The starting design is an antibody Fv that sits against a helical face of a Radical SAM protein from Bacillales, with loops from both its heavy chain (HC) and light chain (LC) in contact. All structures and binding effects here are computational predictions, and none comes from experiment.

Target sequence: MSEHFTYDPRLKIMIPTLDKPWTTYSMQTQNLILTEWEKIRGHIPDKIIEVEKEINRKQELLNHEEDFDTSCELNGEIAELASIINDLWIWFRATQHVSPVKTHS

Starting design: VH: EVQLVQSGAEVKKPGESLKISCKGSGYTFTNFLIGWVRQMPGKGLEWMGLINPSKSLLEYSPSFQGQVTISADKSITTAYLQWSSLKASDTAMYYCARGKVTSVVHYQSWGQGTLVTVSS VL: DIVMTQTPLSSPVTLGQPASISCRSSQSVTFGDDLNFLSWLQQRPGQPPRLLIYEGSKRFSGVPDRFSGSGAGTDFTLKISRVEAEDVGVYYCMQLMEVPDTFGGGTKVEIK

The two are predicted to dock like this:
């Protein structure tokens, strides 16, 4: 069951980690992967809401912070949380093939 | 004063490569998604894909998967849309848009568009 | 793909009168009780698209209050309470729930 998924500690969800093309899996295996992924994916909107609440909390701290170094740290933390939300959104939308989302750089 | 400034119009021949750009300014580039939308002459809008410029994740519409490459260079706050071999059917206006995710994504800011004309 | 169907295709309206645009999706674009994965865009002649409404009913900053969005599930409506000359253009609904994002075919609003 978990051989096709890996926990992502940054995103705090299990994500698909397929080692071969989707079409090479049997129909039975494809159905099992899709069922498990739909269960995981259904929790992503709640995860996004939780991260947004943390961004809001840190933004409030930043609004009252007078120390430059502390403000830079808070800005960096907010930026990382925003990036986490963006990646969670991308995974939420990965429904049709359960293929690894491509990376750039 | 959020701005997305796209590269200028292009006139190309079939088979040529092309890379168009979308430079963001007035905001923290890596905090937002960048999406690409095609509008063929006289037609509606078609979503092509999007990228998270701070990390390595991106999405493609199945209709455009393998047809274009979406990328970003965060050091110059710029996203790109790229063809290795243009076709006449690629003639269209191309927009970039900045997406914010709260609970749901929404594309708040749009570039001015890049007209790409591909003809013999 | 989620198919988005807009009606009407064209909406000629007397200046100062209301306009109403319908958008129907082939499957629900509402998650849970109230997360609507739907935006409304305006495209004036010769201009890029502009966001009007997000999450089905939330008006984006700088959009006049004569624009309103409503609906849930598969049925959404954009209303313009009193059409002005600057409202001429094509309006699109857009679902953002599943890849690929898909747009309605557009509704042309024009003054008659």
């Amino acid at each position: 069951m978990s051989e096709h998924f890996t926990y992502d500690p940054r995103l705090k969800i299990m994500i698909p980690t397929l080692d071969k093309p989707w079409t090479t899996y049997s129909m039975q295996t494809q159905n099992l992967i899709l069922t498990e992924w739909e269960k995981i994916r259904g929790h992503i909107p709640d995860k996004i809401i939780e991260v947004e609440k943390e961004i809001n909390r840190k933004q409030e701290l930043l609004n009252h912070e007078e120390d430059f170094d502390t403000s830079c740290e808070l800005n960096g933390e907010i930026a990382e949380l925003a990036s986490i939300i963006n990646d969670l959104w991308i995974w939420f939308r990965a429904t049709q093939h359960v293929s690894p989302v491509k990376t750039h750089s | 004063e959020v701005q997305l400034v796209q590269s200028g119009a292009e006139v190309k021949k079939p088979g040529e490569s092309l890379k168009i750009s979308c430079k963001g300014s007035g905001y923290t580039f890596t905090n937002f998604l960048i999406g690409w939308v095609r509008q063929m002459p006289g037609k509606g809008l078609e979503w092509m894909g999007l990228i998270n410029p701070s990390k390595s994740l991106l999405e493609y519409s199945p209709s455009f998967q393998g047809q274009v490459t979406i990328s970003a260079d965060k050091s110059i706050t710029t996203a790109y849309l790229q063809w290795s071999s243009l076709k006449a059917s690629d003639t269209a206006m191309y927009y970039c848009a900045r997406g914010k995710v709260t609970s749901v994504v929404h594309y708040q800011s749009w570039g001015q568009g890049t007209l790409v004309t591909v003809s013999s | 793909d989620i198919v988005m169907t807009q009606t009407p295709l064209s909406s000629p309206v007397t200046l100062g009168q209301p306009a109403s645009i319908s958008c129907r999706s082939s499957q629900s674009v509402t998650f849970g009780d109230d997360l609507n994965f739907l935006s409304w865009l305006q495209q004036r002649p010769g201009q890029p698209p502009r966001l009007l409404i997000y999450e089905g009913s939330k008006r984006f900053s700088g959009v006049p209050d004569r624009f309103s969005g409503s609906g849930a599930g598969t049925d959404f409506t954009l209303k313009i309470s009193r059409v002005e000359a600057e409202d001429v253009g094509v309006y699109y609904c857009m679902q953002l729930m599943e890849v690929p994002d898909t747009f309605g075919g557009g509704t042309k609003v024009e003054i008659k």

Numbering is sequential along each chain; binder residues carry HC or LC, and unprefixed residues belong to the target. CDR-H3 and the light chain gather hydrophobic side chains around W89 and F92. CDR-H1 and CDR-H2 cover N86, D87 and I90, while HC E59 and LC D101 form salt bridges with R93. Each mutant is compared with the template, the best design so far.

The first mutant, HC L50W with HC S54T, is predicted to be tolerated, and the template stays. In CDR-H2, threonine keeps the hydrogen bond to S83 and adds packing there. Tryptophan gives up leucine's contact with I90 and only grazes R93, so small gains and losses may cancel.

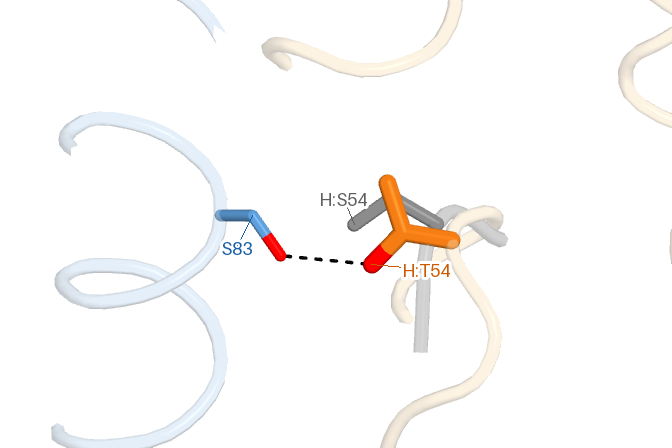
HC S54T beside S83, with the old side chain gray, the new one orange and target residues blue. The close-ups each come from a single predicted structure, whose polar contacts are dashed; some don't hold up in repeat predictions, and the text doesn't count them.

Pairing HC P53A with LC F31Y leaves predicted binding about the same, and neither change is kept. HC position 53 has no steady target contact in either form. In CDR-L1, tyrosine preserves the ring's packing against P45 and F92 and hydrogen-bonds to the G42 backbone, with no evident net benefit.

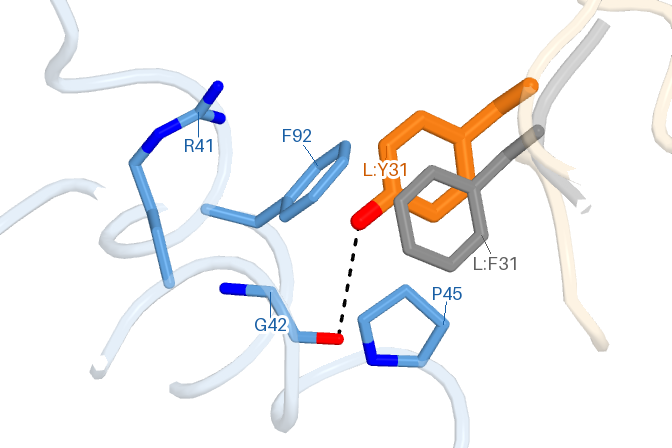
LC F31Y with R41, G42, P45 and F92.

With HC K55N and HC L57K, the design is expected to be a stronger binder and becomes the template. In CDR-H2, HC K55 forms a salt bridge with E80 but lies near the like-charged R10; asparagine trades both for a hydrogen bond to D87. The new HC K57 retains contact with D87 and I90 and reaches W91, while HC S56 loses T103. Relief of repulsion may contribute, though neither change is tested alone.

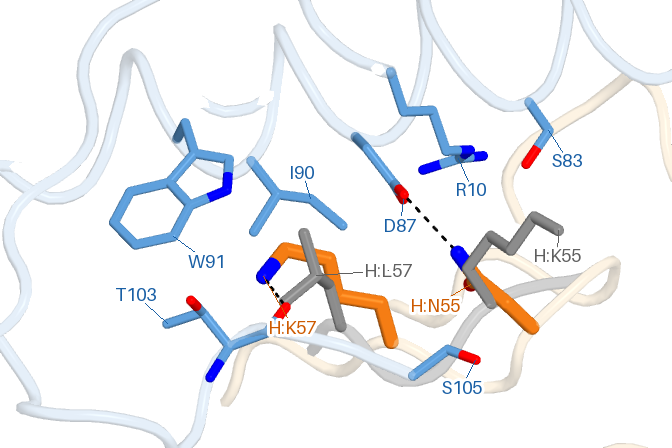
HC L57K and HC K55N near R10, D87, I90 and W91.

Combining HC L50I, LC F37V and LC D101P brings a large predicted loss. No reliable bound arrangement emerges, so only the template's contacts offer clues. There, HC L50 meets I90, LC F37 lies against W89 and F92, and LC D101 pairs with R93. Removing an aromatic ring and a salt bridge together plausibly undermines the center of the site.

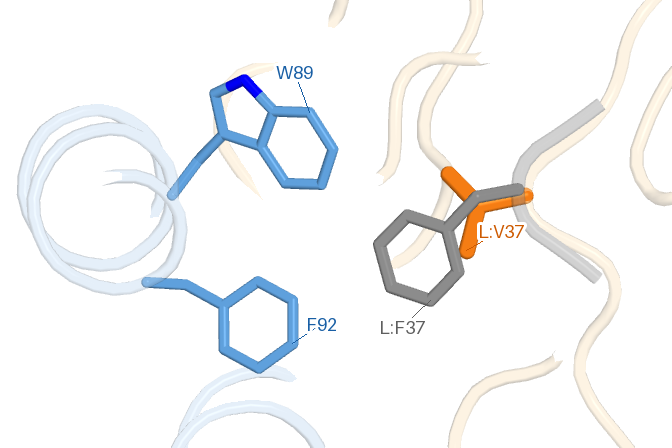
LC F37V by W89 and F92, with the mutant laid onto the template's pose.

HC N31A, HC K57L and HC V104G together are predicted to be neutral and are not carried forward. Alanine in CDR-H1 loses contact with A82 but keeps the hydrogen bond to N86, which needs only the binder's backbone. Leucine still covers D87 and I90, exchanging W91 for P100 and K102. Glycine in CDR-H3 lets go of W89, suggesting that this particular contact is dispensable or compensated.

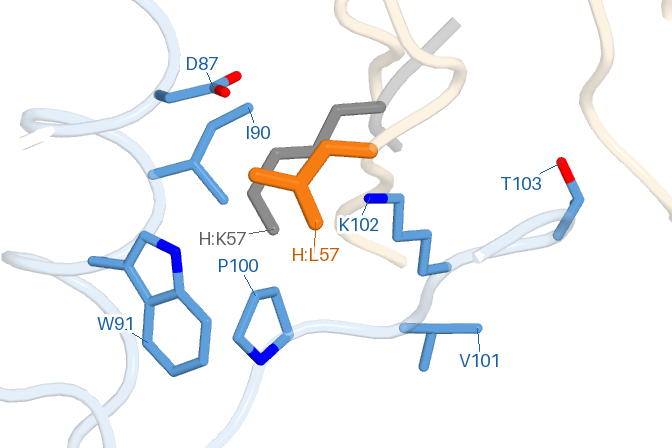
HC K57L among D87, I90, W91, P100 and K102.

The mutant carrying HC V105I and LC M97L shows a predicted gain, and both changes enter the template. Isoleucine stays on W89 from CDR-H3, offering a little more hydrophobic surface. In CDR-L3, methionine only brushes R93, whereas leucine rests against F92. A closer fit around these target aromatics is a likely explanation, with the credit unresolved between the changes.

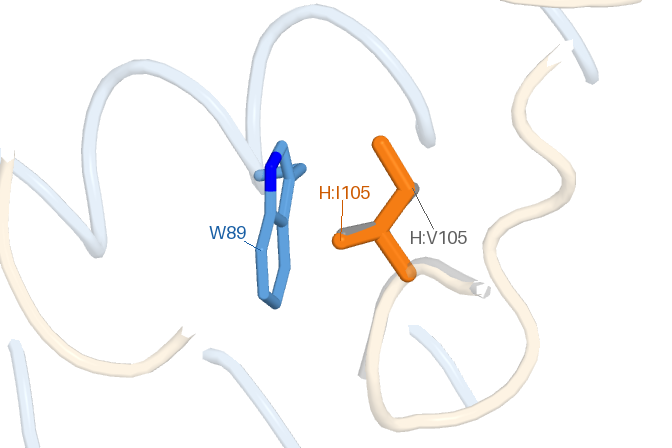
HC V105I next to W89.

HC L58S plus LC V99W is predicted to be severely damaging. Serine removes a marginal CDR-H2 contact with I90. Tryptophan in CDR-L3 still touches R93, but that arginine loses its salt bridge to HC E59 and its hydrogen bond to the LC L96 backbone. The bulky ring may be crowding R93 away from its polar partners.

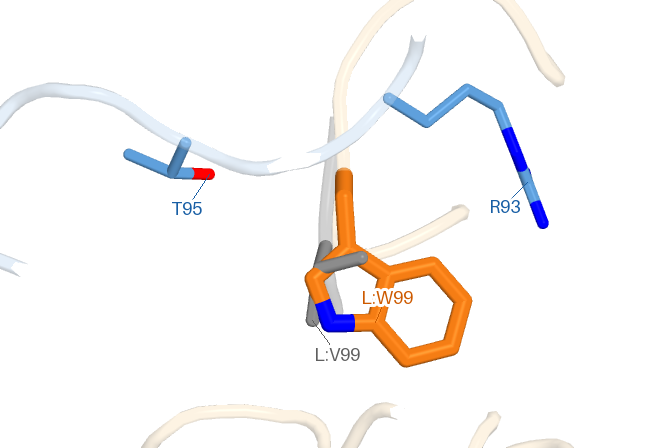
LC V99W with R93 and T95.

Introducing HC N31H, HC L33F and HC V104G gives what is expected to be a much weaker binder. In CDR-H1, histidine meets A79 and A82 but loses the backbone hydrogen bond to N86, while phenylalanine adds I90 to leucine's contacts with N86 and W89. In CDR-H3, glycine scarcely reaches W89, and HC V101 loses I48. Since the glycine appeared in a tolerated mutant, the lost N86 bond is a reasonable suspect, though unproven.

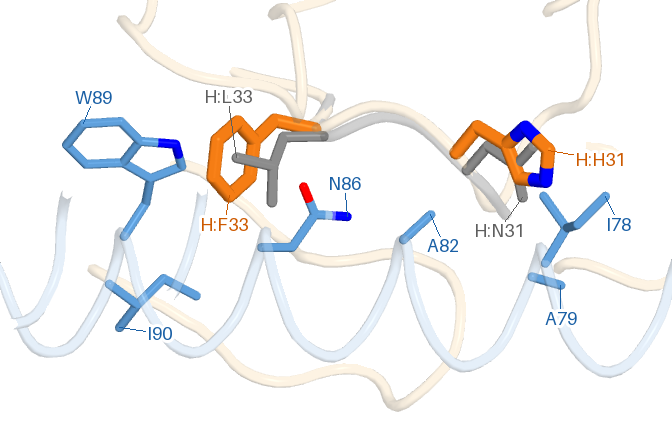
HC N31H and HC L33F facing A79, A82, N86, W89 and I90.

For HC I105F with LC F31T, the predicted loss is large. Phenylalanine in CDR-H3 remains against W89, but threonine in CDR-L1 keeps none of the old ring's contacts with G42, P45 and F92. Given that tyrosine is tolerated there, this patch probably needs an aromatic side chain, although extra bulk at HC position 105 could also hurt.

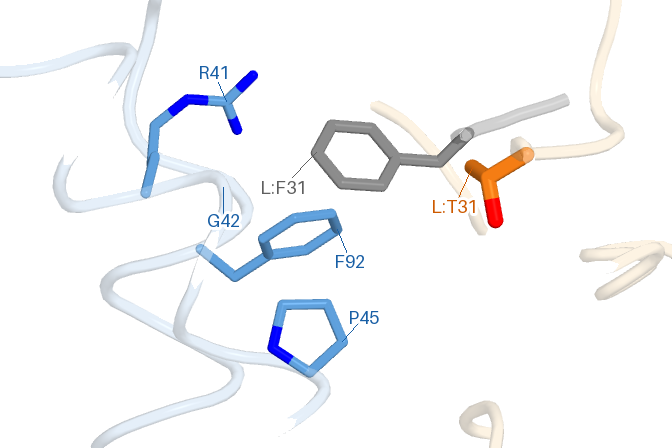
LC F31T with R41, G42, P45 and F92.

A mutant with HC N31S, HC L33D and LC D101W is expected to bind far more weakly. Its placement on the target is uncertain. Judging from the template, aspartate puts a charge where leucine lies against N86 and W89, and tryptophan removes an acidic partner of R93. Either could be costly.

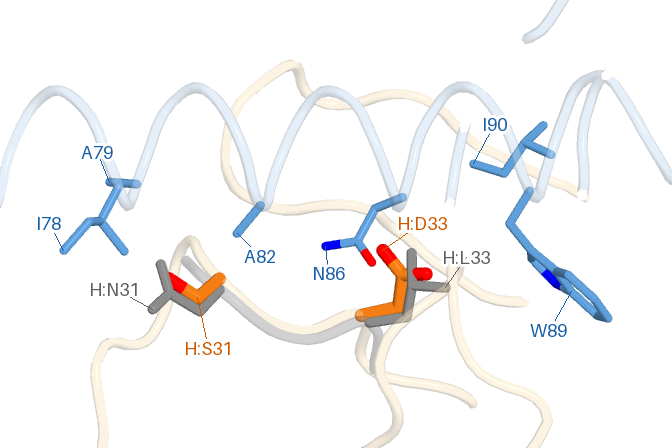
HC N31S and HC L33D near A82, N86 and W89, overlaid on the template's pose.

HC L33F, HC Q108D and LC L35V are jointly predicted to be advantageous, making this mutant the template. Phenylalanine again spans N86, W89 and I90. HC position 108 has no steady target contact before or after, and the LC change gives up only a faint touch on P45.

Elsewhere, HC K57 gains a salt bridge with D87 and HC T102 reaches E52. Against that, HC L50 loses I90, HC N52 and HC S54 lose hydrogen bonds to D87 and S83 respectively, and LC D33 approaches the like-charged D46. The ring's broader packing may help, but its effect is not isolated, and the earlier mutant containing it shows how much accompanying changes matter.

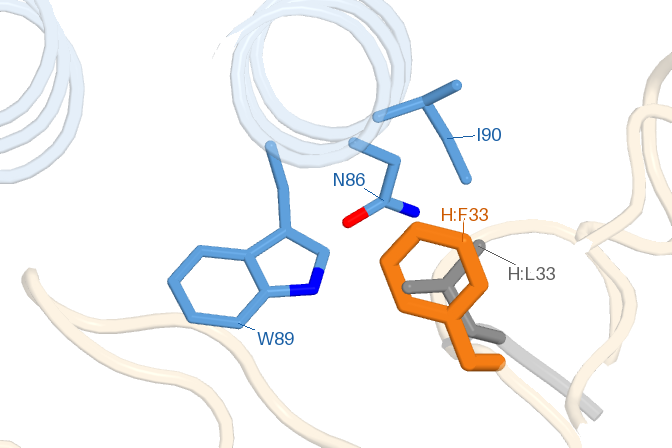
HC L33F against N86, W89 and I90.

Making HC N52E and LC F37Y leads to a steep predicted loss, with no dependable model of the complex. In the template, HC N52 lies at the edge of N86 and D87, so glutamate may be repelled by the target's aspartate. Tyrosine adds a hydroxyl where LC F37 meets W89 and F92, possibly without room or a polar partner.

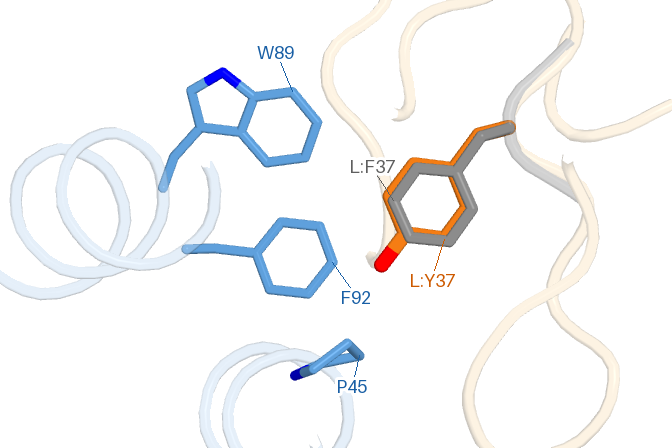
LC F37Y near P45, W89 and F92, superimposed on the template's pose.

The combination of HC T102Y, LC D33R and LC V99E is predicted to be highly damaging. In the template, these positions sit by E52, D46 and R93 respectively, so both charge changes look complementary. Yet the mutant cannot be placed reliably, and the contacts do not explain why. Crowding by tyrosine in CDR-H3 is one possibility.

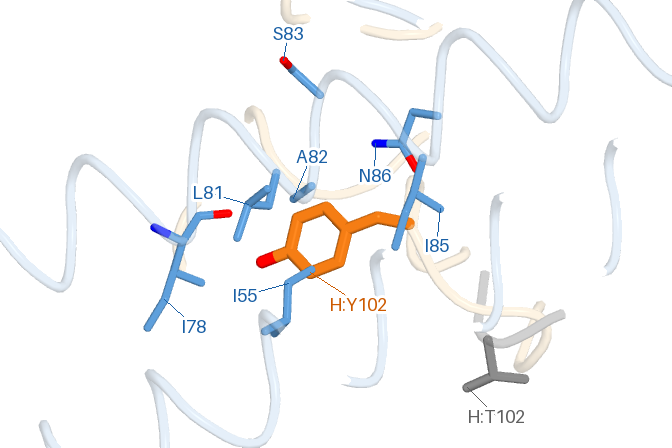
HC T102Y laid onto the template's pose, near I55, I78, L81, A82 and I85.

With HC F33S, HC V101Q and LC E98D, a much weaker binder is expected, and its bound geometry is unresolved. Serine removes the ring covering N86, W89 and I90, while glutamine brings a polar amide to valine's hydrophobic site among I48, I85 and W89. These seem likelier causes than shortening LC E98, which only skims R93.

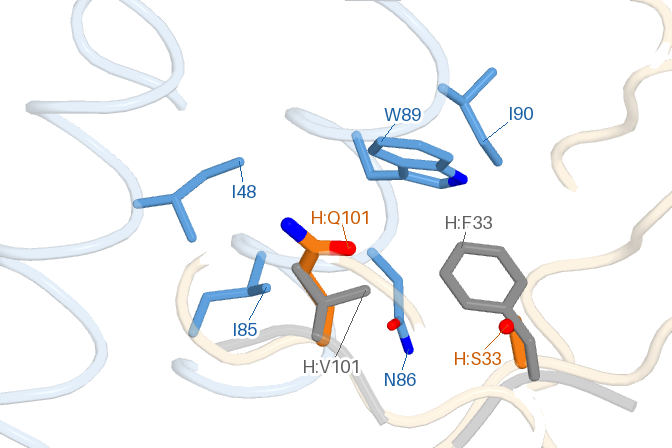
HC V101Q and HC F33S with I48, I85, N86, W89 and I90.

HC F33M alongside HC T102Y produces a large predicted loss and no trustworthy placement. Methionine is hydrophobic but flexible, and may substitute poorly for a flat ring against W89 and I90. Tyrosine replaces the small threonine beside E52; both mutants carrying it fare badly, though neither isolates it.

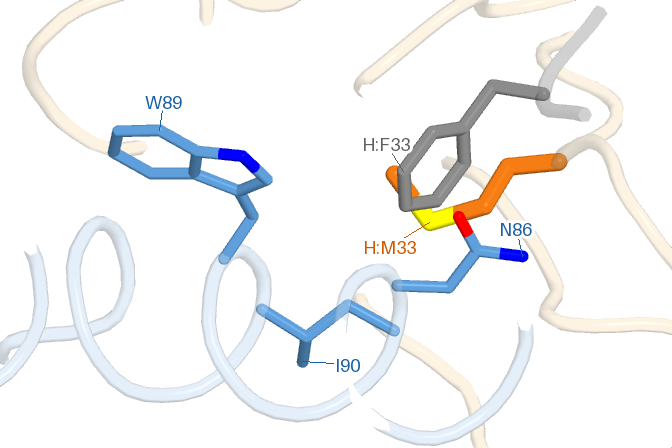
HC F33M beside N86, W89 and I90.

Together, HC F33V and HC E59Y are predicted to be very damaging, leaving the binding mode uncertain. Valine is probably too short to span N86, W89 and I90 as the ring does. Tyrosine in CDR-H2 cannot replace glutamate's salt bridge with R93.

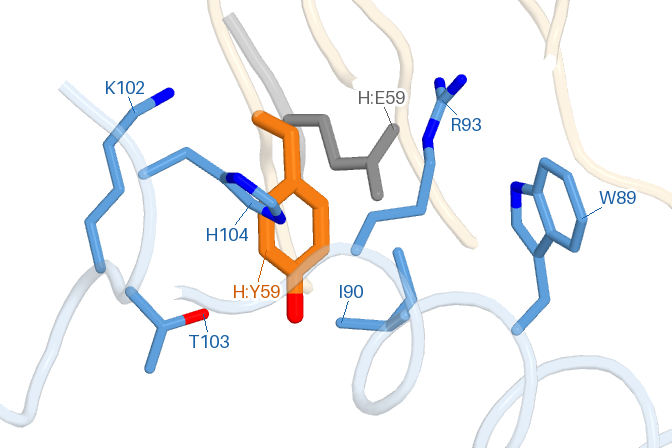
HC E59Y near W89, I90 and R93, shown on the template's pose.

The best design overall carries HC L33F, HC K55N, HC L57K, HC V105I, HC Q108D, LC L35V and LC M97L. It is expected to be a far stronger binder than the start, and its interface is modelled with confidence.

Final design: VH: EVQLVQSGAEVKKPGESLKISCKGSGYTFTNFFIGWVRQMPGKGLEWMGLINPSNSKLEYSPSFQGQVTISADKSITTAYLQWSSLKASDTAMYYCARGKVTSVIHYDSWGQGTLVTVSS VL: DIVMTQTPLSSPVTLGQPASISCRSSQSVTFGDDVNFLSWLQQRPGQPPRLLIYEGSKRFSGVPDRFSGSGAGTDFTLKISRVEAEDVGVYYCMQLLEVPDTFGGGTKVEIK

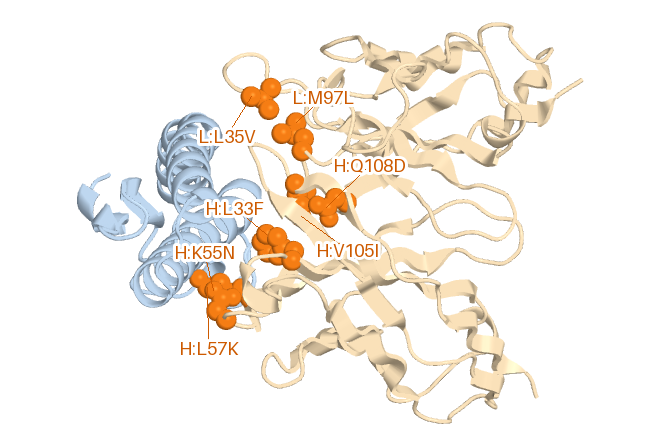
The whole final complex, with the target pale blue, the binder pale orange and side chains that differ from the start as orange spheres.

Against this target, the predictions favor close hydrophobic cover of W89, F92 and their neighbors: phenylalanine at HC 33 and LC 37, an aromatic ring at LC 31, and branched aliphatic side chains at HC 101, HC 105 and LC 97. Around that core, they favor acids at HC 59 and LC 101 for R93, asparagine at HC 55 and lysine at HC 57 for D87, and an intact backbone hydrogen bond from HC 31 to N86.

They disfavor small or polar replacements in the core, removing the acidic partners of R93, and large rings at LC 99 or HC 102. An acid at HC 52 and a hydroxyl at LC 37 also warrant caution. Because every mutant combines changes, these preferences are best supported as combinations and remain inferences for any single position.